# Tuning a nanobody against a Bacillus DUF4176 domain-containing protein

Target sequence: MGQNLELELLPIGSVIMFKDWEHPLMVYGRKQMDSETKRTWDYVCCYFPHGNISSEYNFFLNHEDISSVLHLGFINEAELEFQKLFKKEVEEKR

Starting nanobody, numbered sequentially along the chain: EVQLQASGGGFVQPGGSLRLSCAASGSSSSTNQVGWFRQAPGKEREFVSAIAWFFTPSSYYADSVKGRFTISRDNSKNTVYLQMNSLRAEDTATYYCAPIRSADFDDDSKYWGQGTQVTVSS

The predicted pose of the binder on its target:
């Protein structure tokens, strides 16, 4: 773990800002399909600190829509292994 | 059959003000994440403003309306408002409100009721 950590997608529990909205969002899902549009998004978020109280507060966005990261979610060996799947997907698209 | 119903439009002189309302018209509708949009005849619908509410509001504005329009929510009435000040002829349009669910505010899944007409006569 002494190496530079390169994350393809943010970990679950990361707290972020969307554009100039003042209320933070928290990542609680990744590579999430919106069933209404069939579109797949990098993240589904809920509002921090309230959490995913109801689906009406879900907010889908991609990594490029994030203006800042306030807190990076928990990272352990299992998360690093899971990140390899995201890295493999990106490399295969290239 | 959920709908958010926009109302409060009218005729106003340039420099005048109007306040639009967006209220739930069905039992399952919510105003916690709402966008305002407008469409002038012969033009494409464009984004105006959005609010996300969950104790404290967060708001966002198109550049063309920043400083003139204010979006807000009355929690007790489950109603979102768009206060439009310093109105200009180019603000003339039918205004709509709809739930927002993603960074792509103009998603195909939106329900665009009849809207409310705002006419700014020059």

Every structure and binding effect here is a model's prediction, not a measurement.

## S102Y and D104V

Both swaps are in the nanobody's CDR3, where S102 rests against target W41 and F60, and D104 forms a salt bridge with target R39. Is the predicted effect a gain, a loss or a wash?

Result: A large loss. The model cannot place the variant reliably, so the starting design remains the current lead. Valine cannot form the salt bridge, and tyrosine may crowd its neighbours.

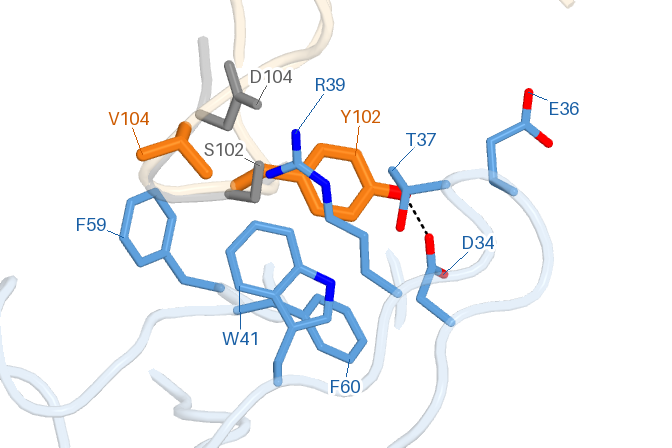
S102Y and D104V near target R39, W41 and F60, with old side chains gray, new ones orange and target residues blue. These views use one predicted model apiece and draw its polar contacts as dashes; the discussion ignores those that don't recur across predictions.

## F54I, F55H and S102Y

In CDR2, F54 touches target H50, I53 and Y57, and F55 touches target H50. S102 lies against target W41 and F60. Does predicted binding increase, decrease or stay unchanged?

Result: It decreases sharply, again without a dependable pose. Both designs so far share S102Y, hinting that this spot needs a small residue.

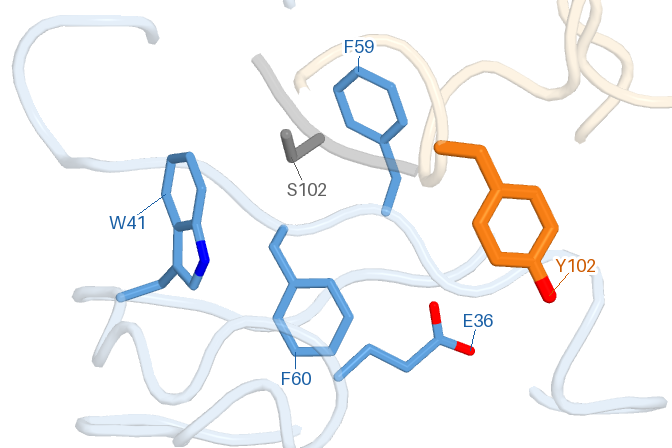
S102Y laid onto the earlier design's pose, near target W41 and F60.

## S28T, N32K and F54L

In CDR1, S28 has no steady contact, while N32 hydrogen-bonds to target E56 and Y57. F54 meets target H50, I53 and Y57. What do these swaps do to the modelled interaction?

Result: They tighten it, and this becomes the current lead. K32 loses the hydrogen bonds but lies against target Y57, and its charge may suit the nearby acidic E56. L54 trades target I53 for Y47, perhaps fitting better among the rings. T28 makes no steady contact.

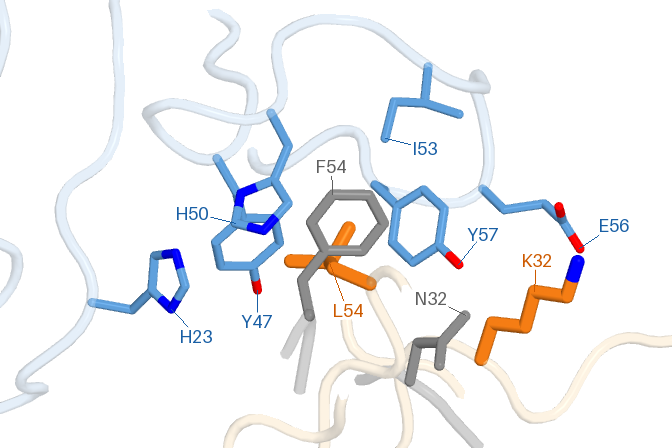
F54L and N32K near target Y47, H50, E56 and Y57.

## F55I and R101Y

F55 touches target H50. In CDR3, R101 forms a salt bridge with target D34, contacts E36 and pairs backbones with F60. Is the variant predicted to retain, exceed or fall short of the current lead's binding?

Result: It falls far short, with no trustworthy pose. Removing a positive charge beside two target acids is a plausible cause, though F55I may contribute.

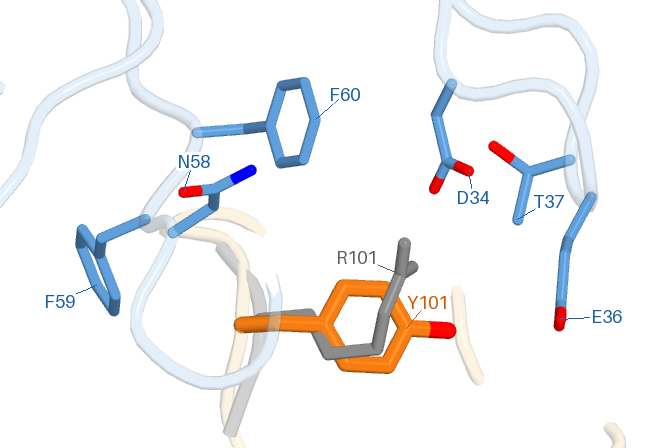
R101Y near target D34, E36 and F60.

## A52Y, F55M and A103M

In CDR2, A52 touches target Y47 and F55 touches H50. A103 nestles against target F18, L61 and D65 and pairs backbones with F60. Predicted gain, loss or wash?

Result: A large loss, and the model settles on no clear pose. Both alanines become much bulkier, so crowding is a reasonable guess.

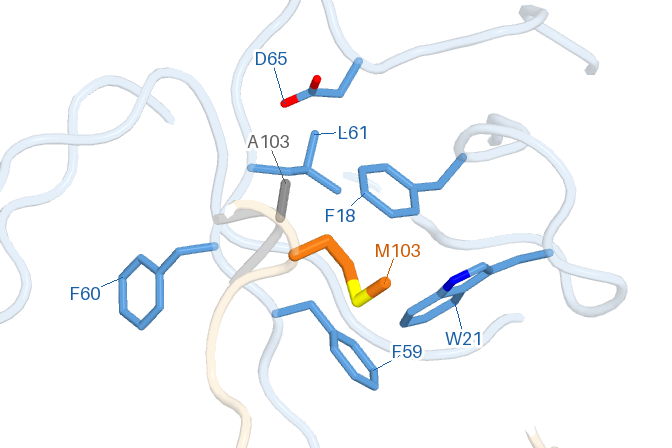
A103M near target F18, F60, L61 and D65.

## A52V, W53Y and D107E

A52 contacts target Y47, the backbone of W53 hydrogen-bonds to target Y57, and D107 now forms a salt bridge with target R39. Is predicted binding increased, decreased or unchanged?

Result: Increased, and all three swaps join the current lead. Each keeps its contact, while the longer E107 also lies against target R39, and L54 reaches target H23. Modest extra bulk at 52 and extra reach at 107 may improve the fit.

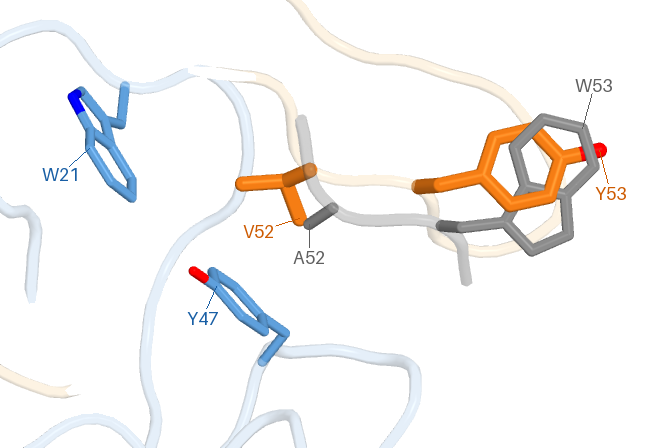
A52V and W53Y, with target W21 and Y47.

## K32N, V52I and F55W

K32 leans on target Y57, V52 on Y47, and F55 on H50 and I53. What happens to the modelled interaction?

Result: Nothing notable, so the current lead stays. N32 regains hydrogen bonds to target E56 and Y57, I52 adds target W21, and W55 keeps both contacts. These swaps may be tolerated individually or may offset one another.

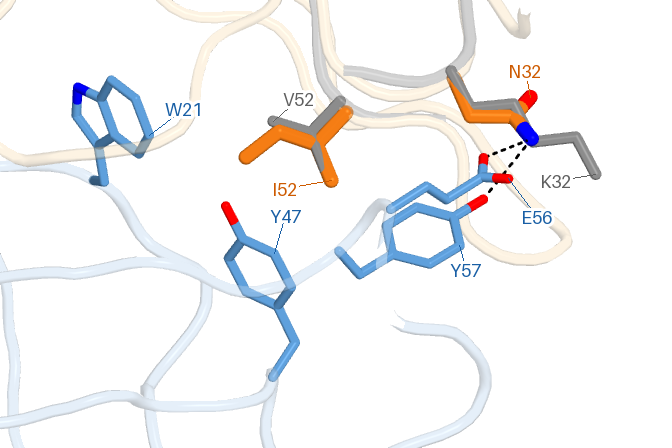
K32N and V52I near target W21, Y47, E56 and Y57.

## S30D, K32R and Y53H

In CDR1, S30 hydrogen-bonds to target E56. K32 and the backbone of Y53 both engage target Y57. Does predicted binding retain, exceed or fall short of the current lead's level?

Result: It falls short. R32 and H53 preserve their contacts, but D30 replaces a hydrogen bond with a negative charge beside target E56. Repulsion is the likeliest explanation.

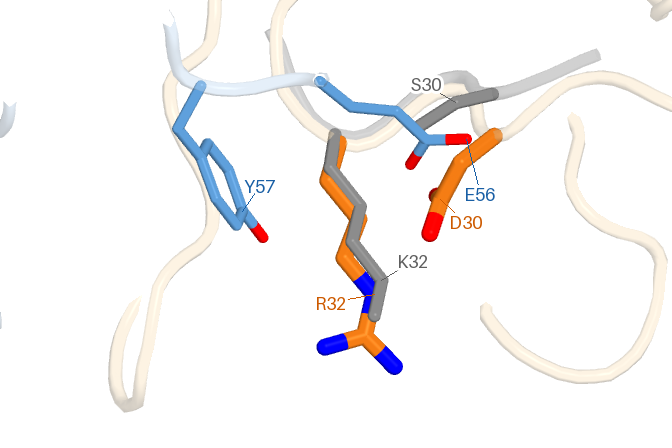
K32R and S30D near target E56 and Y57.

## S30P, S58N and I100L

S30 hydrogen-bonds to target E56, and CDR2's S58 to target E22 and H23. CDR3's I100 touches target W21 and F59. Does the model expect a gain, a loss or a wash?

Result: A loss. P30 still touches target E56 but cannot donate a hydrogen bond, N58 keeps only target H23, and L100 only target W21. These small subtractions probably add up.

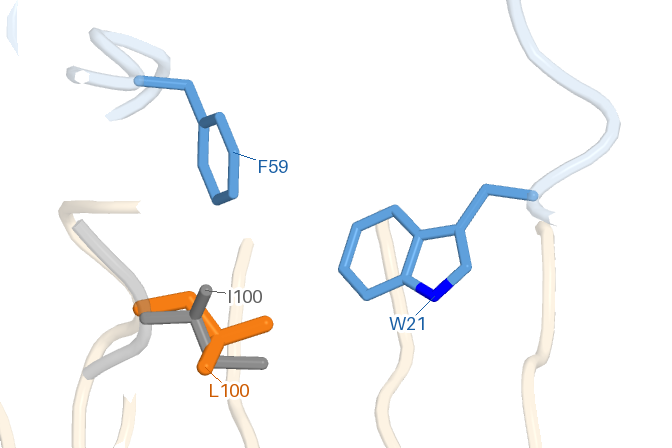
I100L near target W21 and F59.

## L54F, F55L and A103H

L54 contacts target H23, Y47, H50 and Y57, and F55 contacts H50 and I53. A103 sits against target F18, L61 and D65, backbone-paired with F60. Does predicted binding rise, fall or hold?

Result: It falls steeply, leaving the pose uncertain. Crowding at 103 is again a suspect, although position 55 also loses its ring.

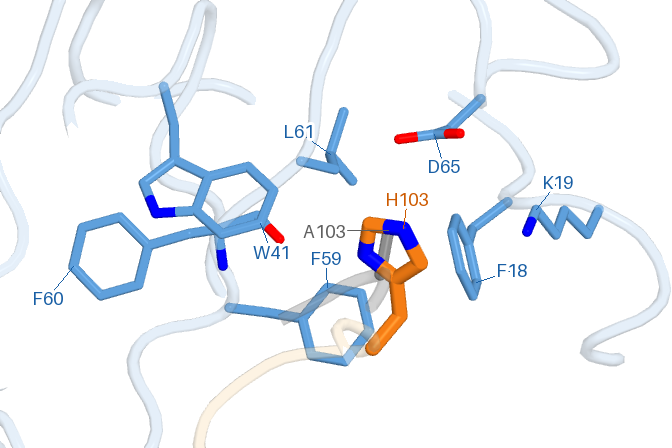
A103H near target F18, F60, L61 and D65.

## S58R and D108T

S58 hydrogen-bonds to target E22 and H23, while CDR3's D108 sits near the like-charged target D34. What do the swaps do to the predicted interaction?

Result: They tighten it, giving a new current lead. R58 lies against target H23 without the hydrogen bonds, T108 has no steady contact, and nanobody A50 picks up target W21. A more positive nanobody plausibly suits this acidic surface, even though E107 now sits near target D34.

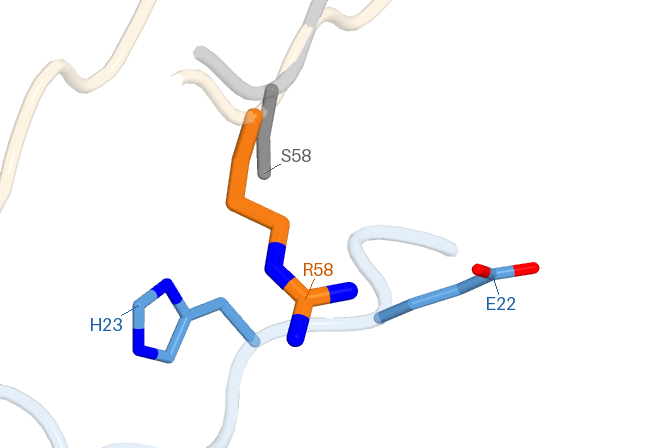
S58R near target E22 and H23.

## K32V, R58S and A103M

K32 touches target Y57 and R58 touches H23. A103 contacts target F18, L61 and D65 and pairs backbones with F60. Is the current lead's predicted binding retained, exceeded or missed?

Result: Missed by a wide margin. V32 touches target E56 and Y57, and S58 only grazes H23. M103 shifts to target F18, W21 and F59 and loses the backbone pairing, while nanobody F105 loses target F18 and W21. Methionine seems to displace its own loop neighbour.

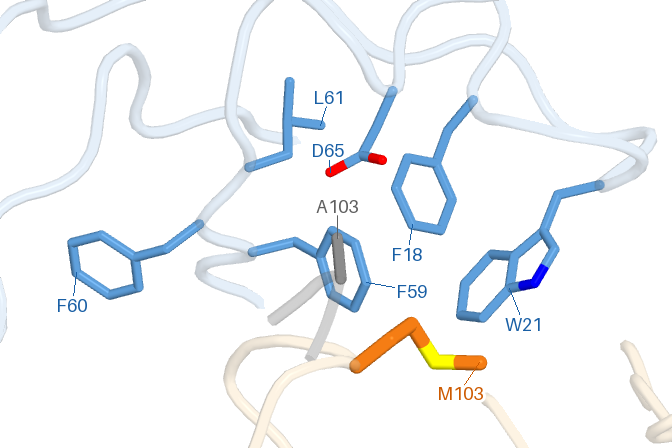
A103M near target F18, W21, F59 and F60.

## S30H, I100N and F105V

S30 hydrogen-bonds to target E56. In CDR3, I100 touches target F59, and F105 touches F18 and W21. Gain, loss or wash in the prediction?

Result: A loss. H30 bonds to target E36 instead, N100 just brushes target W21 and F59, and V105 has no steady contact. This aromatic patch probably needs substantial hydrophobic partners.

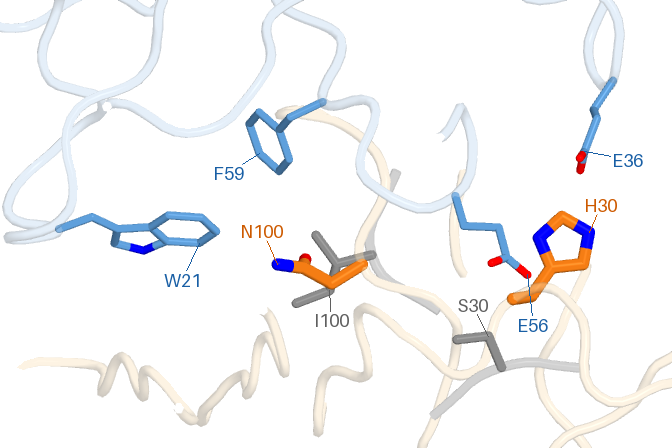
I100N and S30H near target W21, E36, E56 and F59.

## V52T, R58S and E107D

V52 meets target Y47 and R58 meets H23. E107 forms a salt bridge with target R39, touches T37 and lies near D34. Is computed binding increased, decreased or unchanged?

Result: Decreased. T52 hardly reaches target Y47, S58 bonds to E22, and D107 keeps the salt bridge but loses T37. Nanobody Q33 also loses target Y57 and N58. Thinner packing may be responsible.

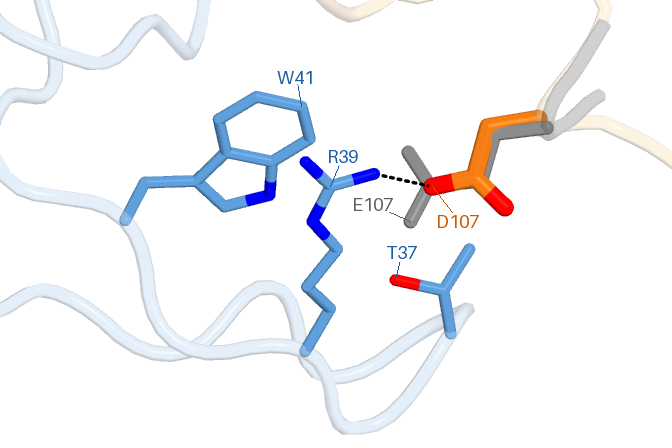
E107D near target T37, R39 and W41.

## K32Y, Q33L and Y111H

K32 touches target Y57. Its CDR1 neighbour Q33 lies against target Y47 and Y57 and hydrogen-bonds to Y47 and the N58 backbone. CDR3's Y111 has no steady contact. How does the modelled interaction respond?

Result: It loosens greatly. Y32 only skims target Y57, Y53 loses its bond to that residue, and H111 stays unengaged. L33 keeps the packing but not the hydrogen bonds, likely stranding polar target groups.

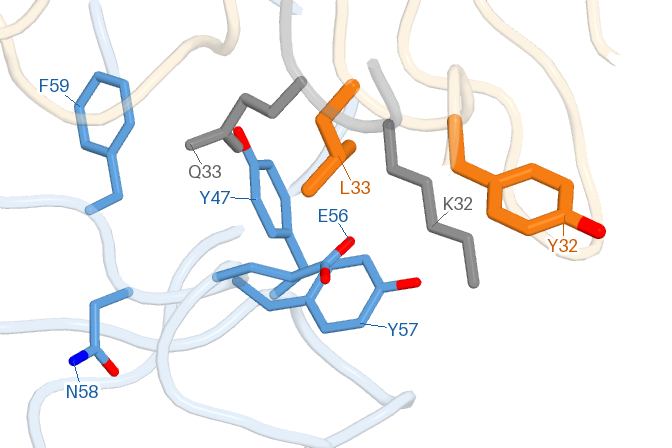
Q33L and K32Y near target Y47, Y57 and N58.

## S30Q and K110V

S30 hydrogen-bonds to target E56, and CDR3's K110 has no steady contact. Should the variant retain, exceed or fall short of the current lead's predicted binding?

Result: It falls far short. Q30 touches target E56 without the hydrogen bond, and V110 makes no steady contact. The contacts hardly explain so large a drop, though lost positive charge may matter.

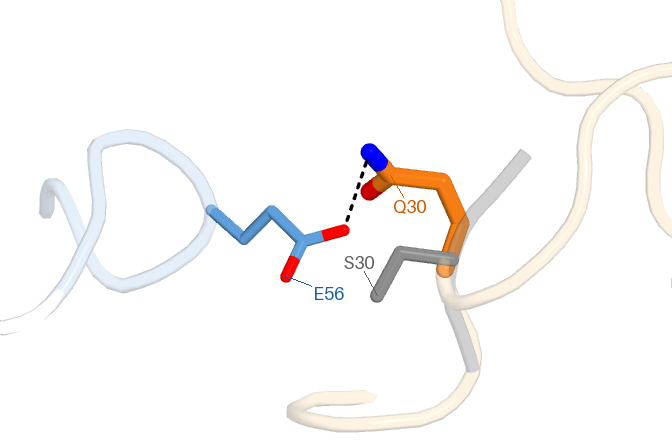
S30Q beside target E56.

## K32N, R58S and K110L

K32 rests on target Y57 and R58 on H23, while K110 has no regular partner. Predicted gain, loss or wash?

Result: A loss. N32 hydrogen-bonds to target E56 and Y57, S58 bonds to H23, and L110 grazes T37. Those bonds apparently do not repay the removal of three positive charges.

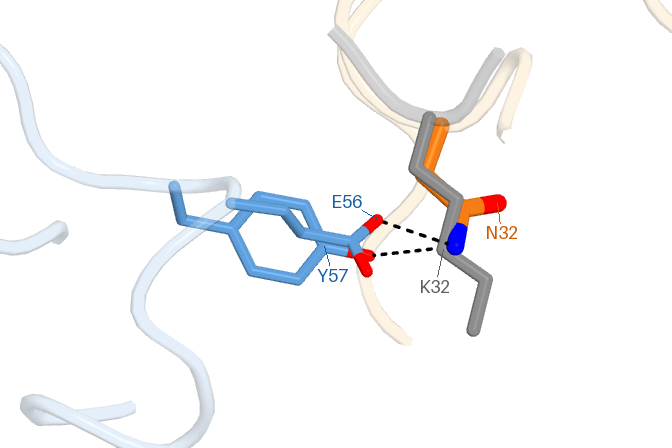
K32N near target E56 and Y57.

## K32N, Y53W and R58S

K32 and the Y53 backbone engage target Y57, and R58 touches target H23. Does predicted binding go up, go down or stay level?

Result: It goes down. N32 bonds to target E56, W53 keeps the backbone bond, and S58 scarcely meets target H23. Every design containing R58S fares worse, which suggests arginine is useful there.

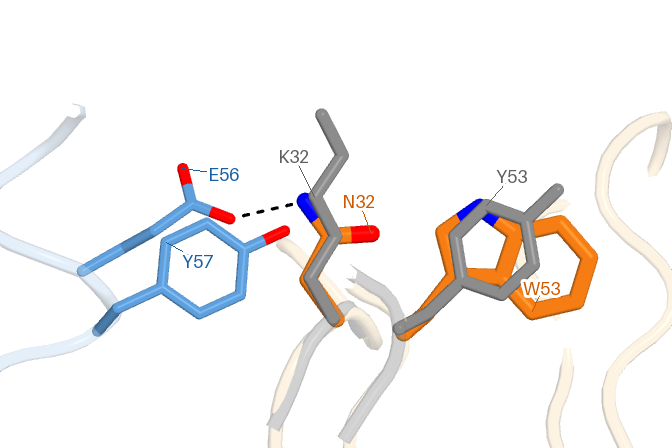
K32N and Y53W near target E56 and Y57.

## What this target wants from a binder

The best design carries S28T, N32K, A52V, W53Y, F54L, S58R, D107E and D108T. It is predicted to bind far better than the start, with a confidently modelled interface.

Final sequence: EVQLQASGGGFVQPGGSLRLSCAASGSTSSTKQVGWFRQAPGKEREFVSAIVYLFTPRSYYADSVKGRFTISRDNSKNTVYLQMNSLRAEDTATYYCAPIRSADFDETSKYWGQGTQVTVSS

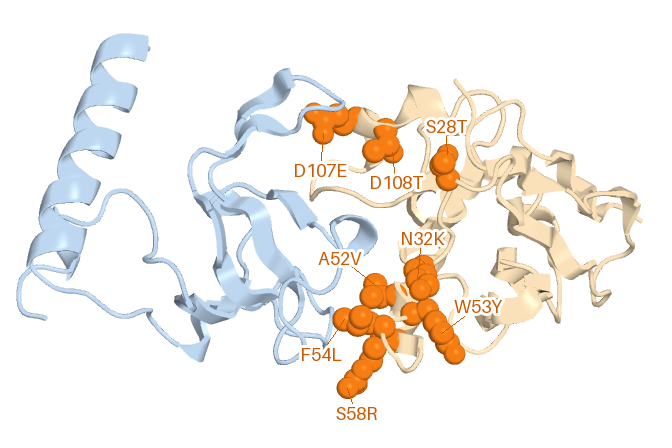
The final complex, with the target pale blue, the nanobody pale orange and side chains that differ from the start as orange spheres.

Swaps always came in groups, so these preferences are inferences.

In CDR3, the predictions favor R101 beside target D34 and E36, small residues at 102 and 103, and backbone pairing with target F60. They favor hydrophobic I100 and F105 against target F18, W21 and F59, with acidic D104 and E107 facing target R39.

In CDR1, they favor S30 bonding to target E56, K32 along target Y57, and Q33 bonding to target Y47 and N58. In CDR2, they favor a modest hydrophobic residue at 52, leucine at 54 and a large aromatic at 55 against the target's Y47, H50, I53 and Y57 patch, plus R58 on target H23.

The predictions argue against bulk at 102 or 103, replacing S30 or Q33, weakening the hydrophobic contacts at 100 and 105, and stripping positive charge or adding acids near the target's own acidic residues.